# Designing a minibinder against Cas2

The target is the CRISPR-associated endoribonuclease Cas2.

Target sequence: MKSNYIVCYDITNEKRLRQVFKTLKGIGTHIQYSVFFCKLTWQELTGLKEKLEGIIDGNEDDIRIYPLPSNSKCVVLGQGDRIPEGVEMFL

Starting minibinder: SLEERRRELRERIRERAYRRLRRMVEALEAAARLGFDVSPLYEQLAESLRELLAEVRRRAEEEGEPDPELEEAAVVVEKRLRELREAQAQ

Co-folded model of the target and the binder:
């Protein structure tokens, strides 16, 4: 029931960054700068999304959650980048 | 002034685009290091990068707003993606 995820983030505020890092450290493995690997059930993923949404600034911050292996789109939290329509890799 | 604000906004948008391009490459590298088949993620990223480049070039030609720094960054990212794809095909 657990699936594999790569979580990467771009947080512009130091306090929010520490909170995001602490949250991810509690549920996954730090791979490299701003990247975590997590094995999560759907319920755990939902809880993670809710917690991260409560931390980030949706206008300045970006978190991307990539399911692996997957033909699904990544989950994007936050927005603040100018991207052509139909391009979702930065959102 | 309004012109100064527009310039600052464009620079912030450019910086965010550069950071996010780097983050995507980092995600692919992390998944590959863990032994996952990153082909679906690569295709998704490569398509998005091509669309970004097309938009940057369109604005340079049609609106007279060249962004050589973002274009150069996108070319560098494309090279890294190609190298990663070739490494994983082995």
């Amino acid at each position: 029931m657990k699936s594999n995820y790569i979580v990467c983030y771009d947080i512009t505020n130091e306090k929010r960054l520490r909170q995001v890092f602490k949250t991810l450290k509690g549920i996954g493995t730090h791979i490299q700068y701003s990247v975590f690997f997590c094995k999560l059930t759907w319920q755990e993923l939902t809880g993670l999304k809710e917690k991260l949404e409560g931390i980030i600034d949706g206008n300045e911050d970006d978190i991307r959650i990539y399911p692996l292996p997957s033909n699904s789109k990544c989950v994007v939290l936050g927005q603040g980048d100018r991207i052509p329509e139909g391009v979702e890799m930065f959102l | 002034s309004l012109e100064e604000r527009r310039r600052e906004l464009r620079e912030r948008i450019r910086e965010r685009a550069y950071r996010r391009l780097r983050r995507m490459v980092e995600a692919l590298e992390a998944a590959a290091r863990l032994g996952f088949d990153v082909s679906p993620l690569y295709e998704q990223l490569a398509e998005s990068l091509r669309e970004l480049l097309a938009e940057v070039r369109r604005r340079a030609e049609e609106e007279g707003e060249p962004d050589p720094e973002l274009e150069e960054a996108a070319v560098v990212v494309e090279k890294r993606l190609r190298e990663l794809r070739e490494a994983q095909a082995q």

Every structure and outcome here comes from computational prediction, with no binding measured.

## A30D and L45R

Relative to the starting sequence, A30D in the binder's helix 1 with L45R in helix 2 is predicted to bind worse. Both changes put charge where a nonpolar side chain was. Neither sequence docks reliably, so contacts cannot explain the decline.

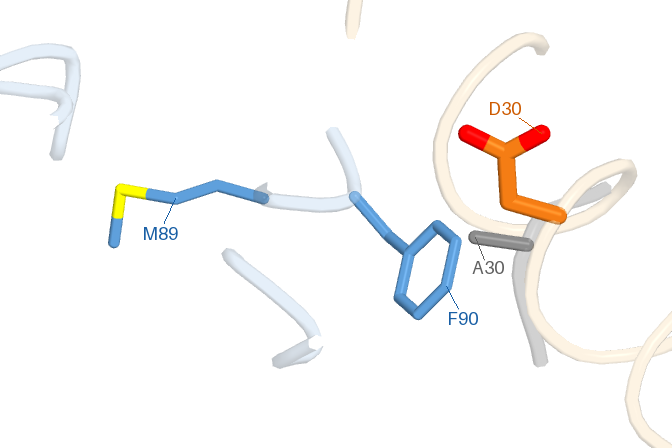
A30D near target M89 and F90, with the old binder overlaid on the new pose, the old side chain gray, the new one orange and target residues blue. Only one of the repeated predictions is pictured each time, with dashes for its possible hydrogen bonds; only those that persist from model to model count as bonds in the text.

## A27F and F36W

The prediction for A27F with F36W is a loss of binding. These changes add aromatic bulk to helix 1 and the loop after it, but the binder's placement remains too uncertain to say why that hurts.

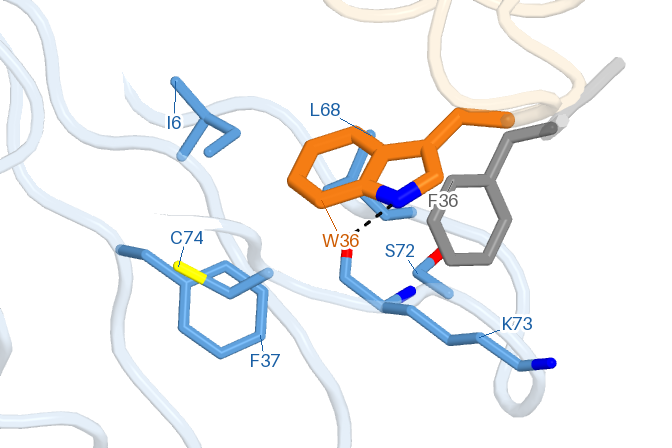
F36W near target I6, F37 and L68, with the old binder overlaid on the new pose.

## L34I and L45I

Predicted affinity after L34I and L45I is reduced. Each helix gains a beta-branched residue, generally less comfortable in a helix than leucine, though there are no dependable contacts to compare.

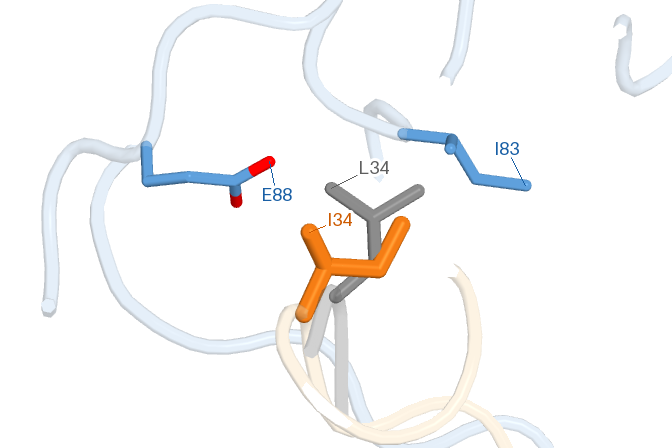
L34I near target I83 and E88, with the old binder overlaid on the new pose.

## I13R and P40G

In silico, the I13R and P40G variant's affinity improves greatly, and the binder now has a defined position on the target. R13 in helix 1 makes no consistent contact, while G40 in helix 2 only grazes target S70. Replacing a rigid proline may let the binder settle, but neither change is tested alone. This variant becomes the parent sequence.

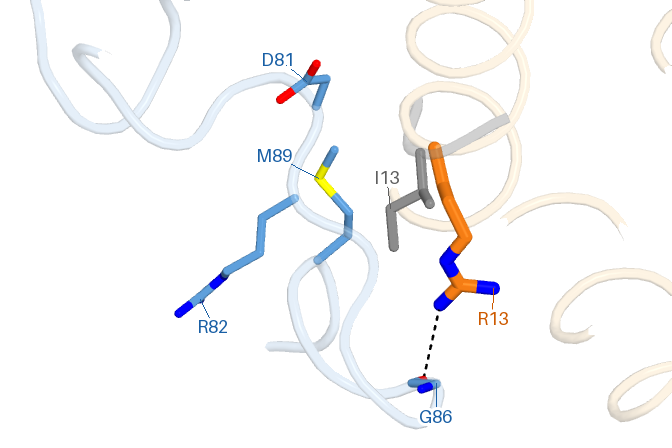
I13R with target D81, R82, G86 and M89.

## R16K and L41E

Relative to the parent sequence, R16K with L41E is expected to bind far worse, and the docking becomes uncertain. In the parent, R16 of helix 1 forms a salt bridge with target E60, hydrogen-bonds to the target's N59 backbone and rests against its G80. L41 of helix 2 lies against target Y66 and L68. Lysine offers fewer hydrogen bonds and glutamate brings charge to a hydrophobic patch, so either could be responsible.

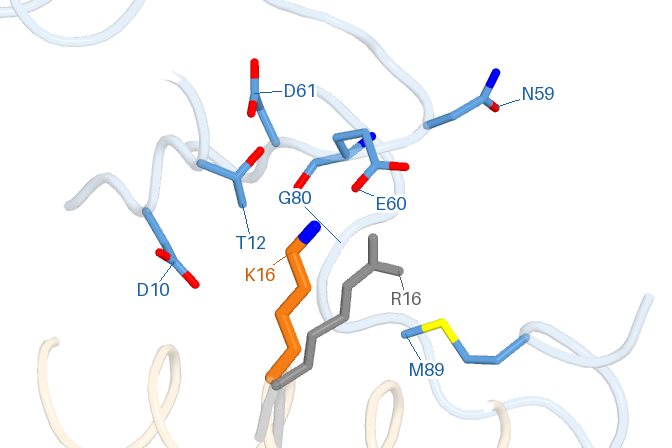
R16K near target N59, E60 and G80, overlaid on the parent's pose.

## A31V and L41V

The binding forecast for A31V with L41V is a large loss, with no reliable docking. The binder's A31, in helix 1, and L41 both meet target L68. Valine may crowd the first position or fall short at the second.

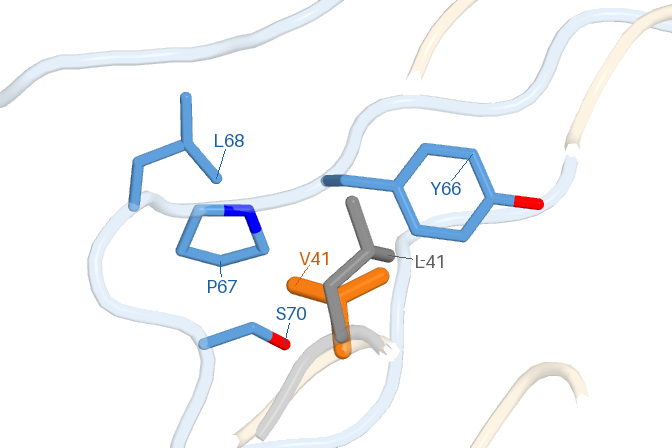
L41V near target Y66 and L68, overlaid on the parent's pose.

## R33K and G40N

Modelled affinity after R33K and G40N is about unchanged. R33 in helix 1 hydrogen-bonds to target Q32 and the target's I31 backbone, whereas lysine only brushes that I31. Meanwhile N40 turns glycine's faint contact into packing and hydrogen bonds with target N71 and the S70 backbone. The effects may cancel, and the parent sequence stays.

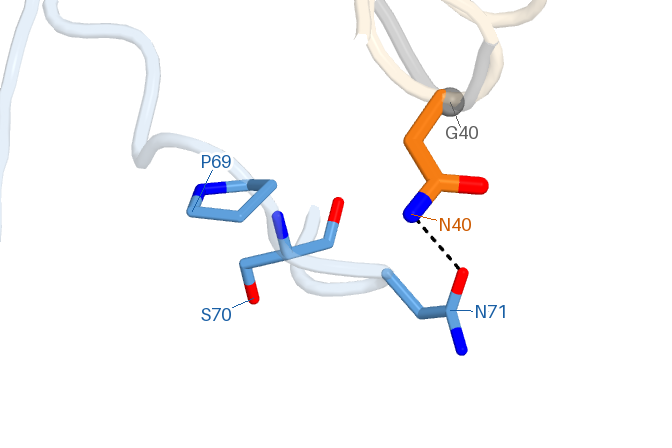
G40N with target P69, S70 and N71.

## R13I and L41V

In silico, the R13I and L41V variant's affinity declines sharply, and its placement is unclear. The binder's R13 has no consistent target contact to lose, which casts suspicion on shortening L41 beside target Y66 and L68. However, R13I also undoes half of the earlier favorable pair.

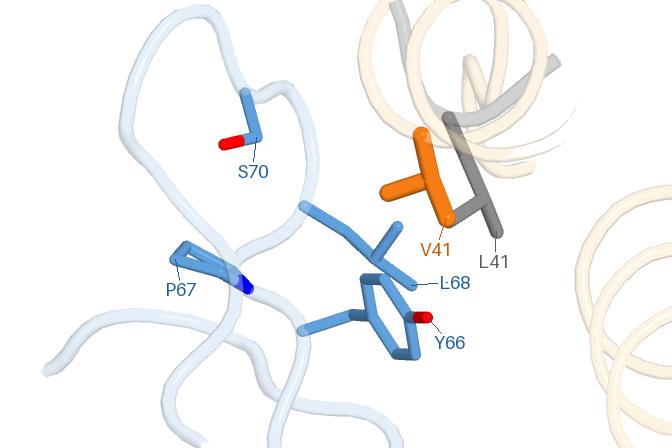
L41V with target Y66, P67, L68 and S70.

## L34D and L52F

Relative to the parent sequence, L34D with L52F is predicted to bind far worse and no longer docks convincingly. L34 in helix 1 nestles against target I31 and F37, poor company for a charged aspartate. L52 in helix 2 has no regular target partner, though phenylalanine could disturb the binder's own packing.

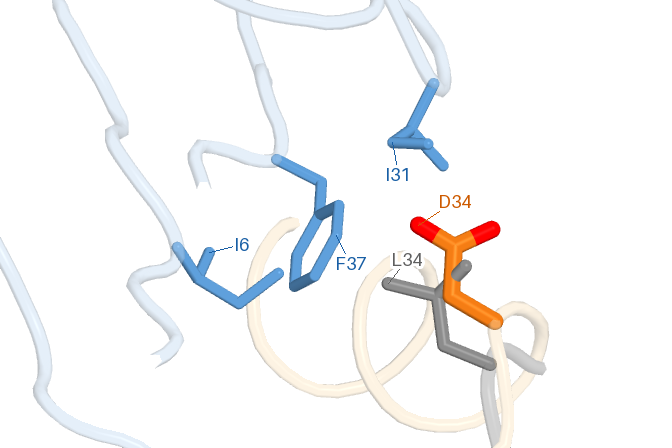
L34D near target I6, I31 and F37, overlaid on the parent's pose.

## R23K and L41G

The prediction for R23K with L41G is a large loss of binding, leaving the pose unresolved. The parent's R23, in helix 1, hydrogen-bonds to the backbone of target Y9, which lysine may not reproduce. Glycine at 41 removes the side chain covering target Y66 and L68 and may also loosen helix 2.

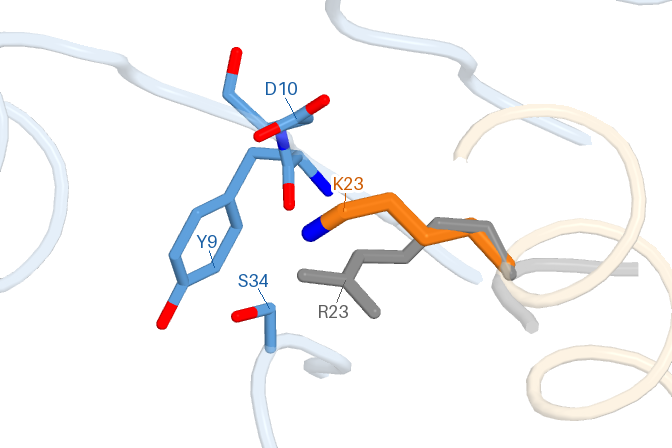
R23K near target Y9, D10 and S34, overlaid on the parent's pose.

## R6M and F36R

Predicted affinity after R6M and F36R is greatly reduced, and the binder has no clear placement. R6 in helix 1 leans on target F90, while the loop residue F36 sits against target N4, F37 and L68. Putting a charge in that largely hydrophobic spot is a plausible cause, though R6M may contribute.

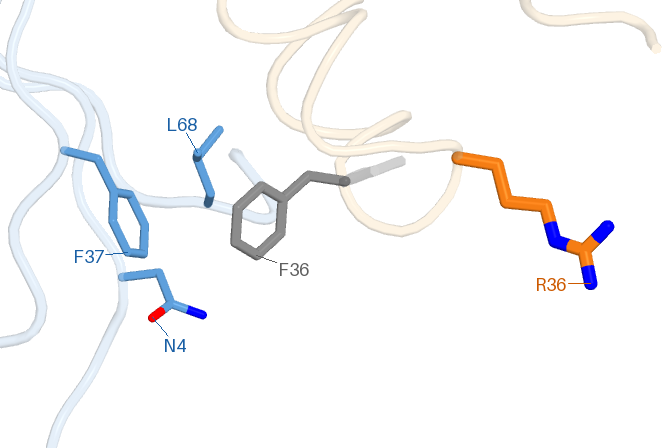
F36R near target N4, F37 and L68, overlaid on the parent's pose.

## E29R and E55M

In silico, the E29R and E55M variant's affinity falls steeply, and the docking is unreliable. E29 in helix 1 hydrogen-bonds to target Q32, and arginine swaps that acceptor for a longer, oppositely charged donor. E55 in helix 2 has no lasting target contact, so any effect there is probably indirect.

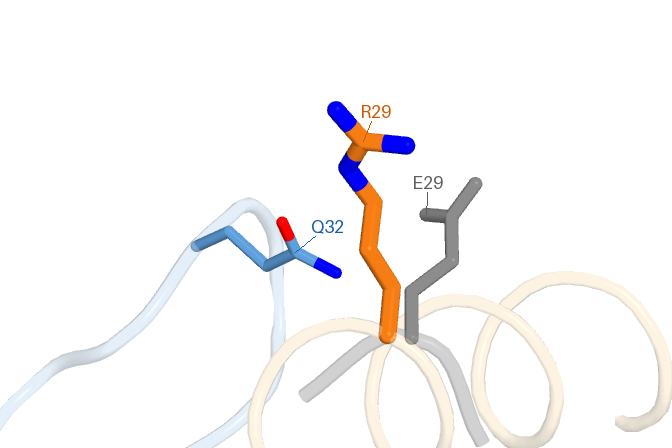
E29R near target Q32, overlaid on the parent's pose.

## Y18F and A27V

Relative to the parent sequence, Y18F with A27V, both in helix 1, is expected to bind far better. The binder's A27 reaches only target Y66, whereas valine also engages I6 and C8 in the target's strands. Position 18 makes no consistent contact before or after, so fuller hydrophobic packing at 27 is the likelier explanation, though it is not isolated.

The binder's R16 loses its hydrogen bond to the target's N59 backbone. Both changes carry forward into the new parent sequence.

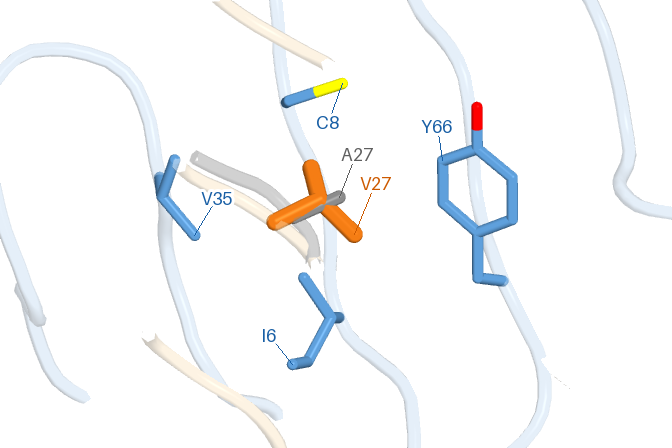
A27V with target I6, C8, V35 and Y66.

## G40A and L41A

The binding forecast for G40A with L41A is a large loss, without a dependable pose. The parent's G40 only skims target S70 and N71, but its L41 rests on target Y66, which alanine may be too short to reach. Every variant replacing L41 has fared much worse in prediction, although always alongside a second change.

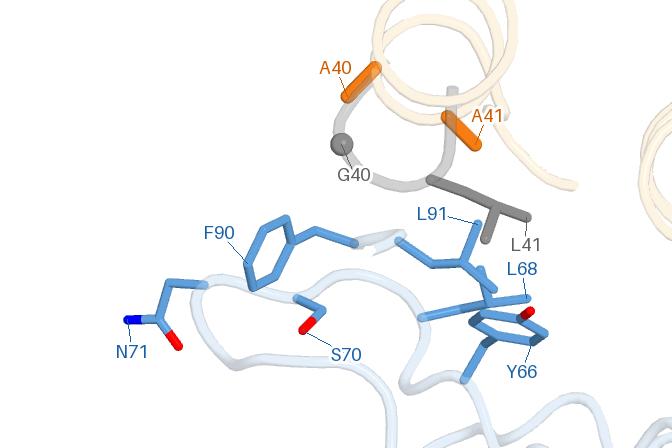
L41A and G40A with target Y66, L68, S70 and N71.

## A30Q and G40L

Computed affinity after A30Q and G40L is much reduced, and the docking becomes doubtful. A30 in helix 1 fits against target I31, where a longer, polar glutamine may lack room. Leucine at 40 may suit the polar target S70 and N71 poorly. Size alone seems an unlikely problem there, since the asparagine variant held its ground.

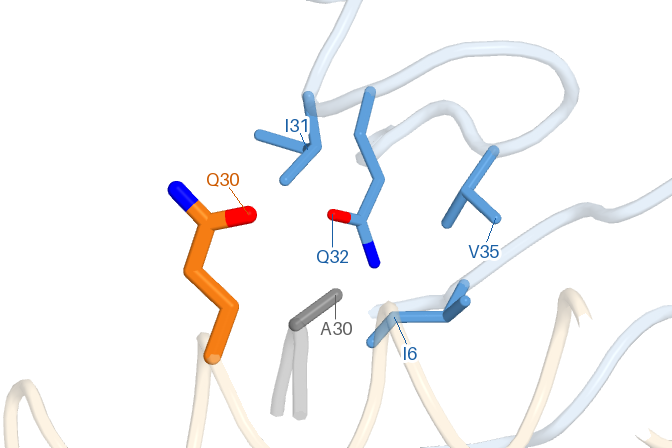
A30Q near target I6, I31, Q32 and V35, overlaid on the parent's pose.

## R23A and E63D

In silico, the R23A and E63D variant's affinity improves over the parent sequence. The binder's R23 hydrogen-bonds to target S34 and the Y9 backbone, while alanine only lightly touches target C8 and Y33. Position 63, in helix 2, has no consistent target contact in either form.

Elsewhere, the binder's R22 gains packing with target Y33 and its E26 gains a hydrogen bond to target Q32. Two salt bridges disappear, from binder R12 to target E60 and from binder R20 to target D81. The smaller residue may let helix 1 reseat, though the contacts do not clearly explain the net gain. This variant becomes the parent sequence.

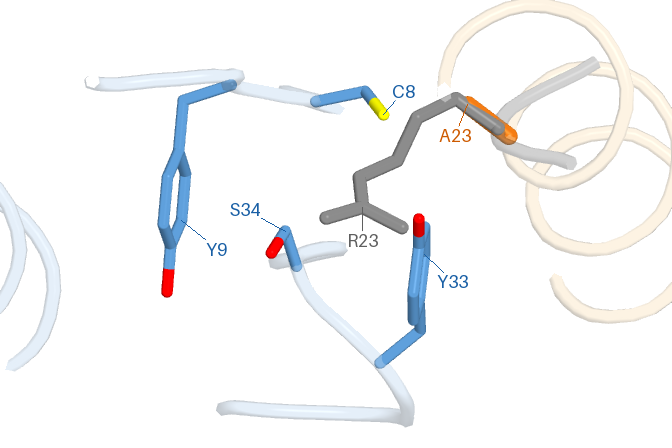
R23A with target C8, Y9, Y33 and S34.

## R13K and R19K

Relative to the parent sequence, R13K with R19K, both in helix 1, is predicted to bind worse. Position 13 stays marginal, its light contact shifting from target I83 and P84 to D81 and I83. K19 keeps the salt bridge to target D10 but loses arginine's packing against it, suggesting that charge alone is not enough. The parent sequence stays.

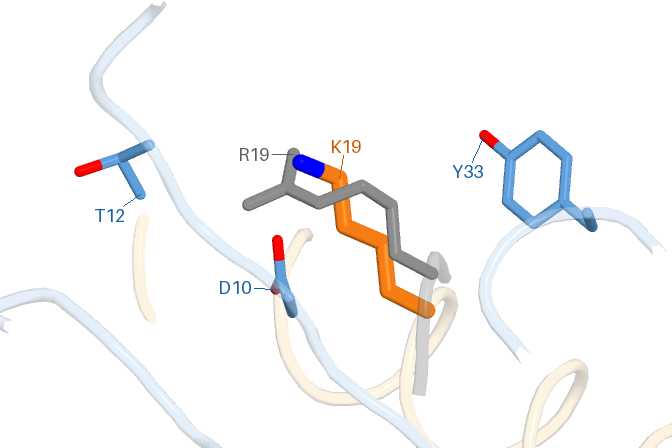
R19K with target D10, T12 and Y33.

## The best design

The best design carries I13R, Y18F, R23A, A27V, P40G and E63D. It has a confidently modelled interface and is predicted to bind far better than the start.

Final sequence: SLEERRRELRERRRERAFRRLRAMVEVLEAAARLGFDVSGLYEQLAESLRELLAEVRRRAEEDGEPDPELEEAAVVVEKRLRELREAQAQ

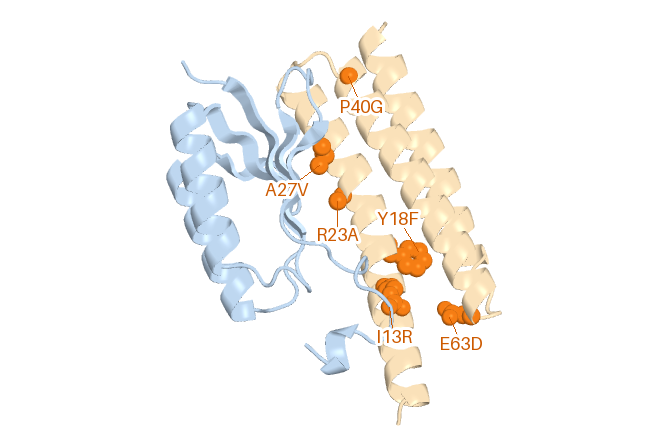
The final complex, with the target pale blue, the binder pale orange and side chains that differ from the start as orange spheres.

## What Cas2 wants from a binder

The predictions favor close hydrophobic packing across the target's strands. Binder V27 covers target I6, C8 and Y66, and binder L41 and L45 also meet that tyrosine. The small A30 and A31 fit against target I31 and L68, respectively, while the larger L34 and F36 share target F37.

Around this core, the models favor specific polar partners. Binder E26, E29 and R33 hydrogen-bond to target Q32, and binder R22 and E26 lie against target Y33. Binder R19 pairs with target D10, R16 bonds to the target's E60 backbone, and Q44 to its S72 and C74 backbone. Binder R20 hydrogen-bonds to target Y66, despite sitting near the like-charged target R64. Alanine serves at binder position 23, and glycine or asparagine at 40.

Because all changes came in pairs, the cautions are inferences. The predictions disfavor shortening the binder's L41, placing charge at 34, 36 or 41, enlarging A30 or A31, reversing the charge of E29, and assuming lysine can stand in for arginine at 16 or 19.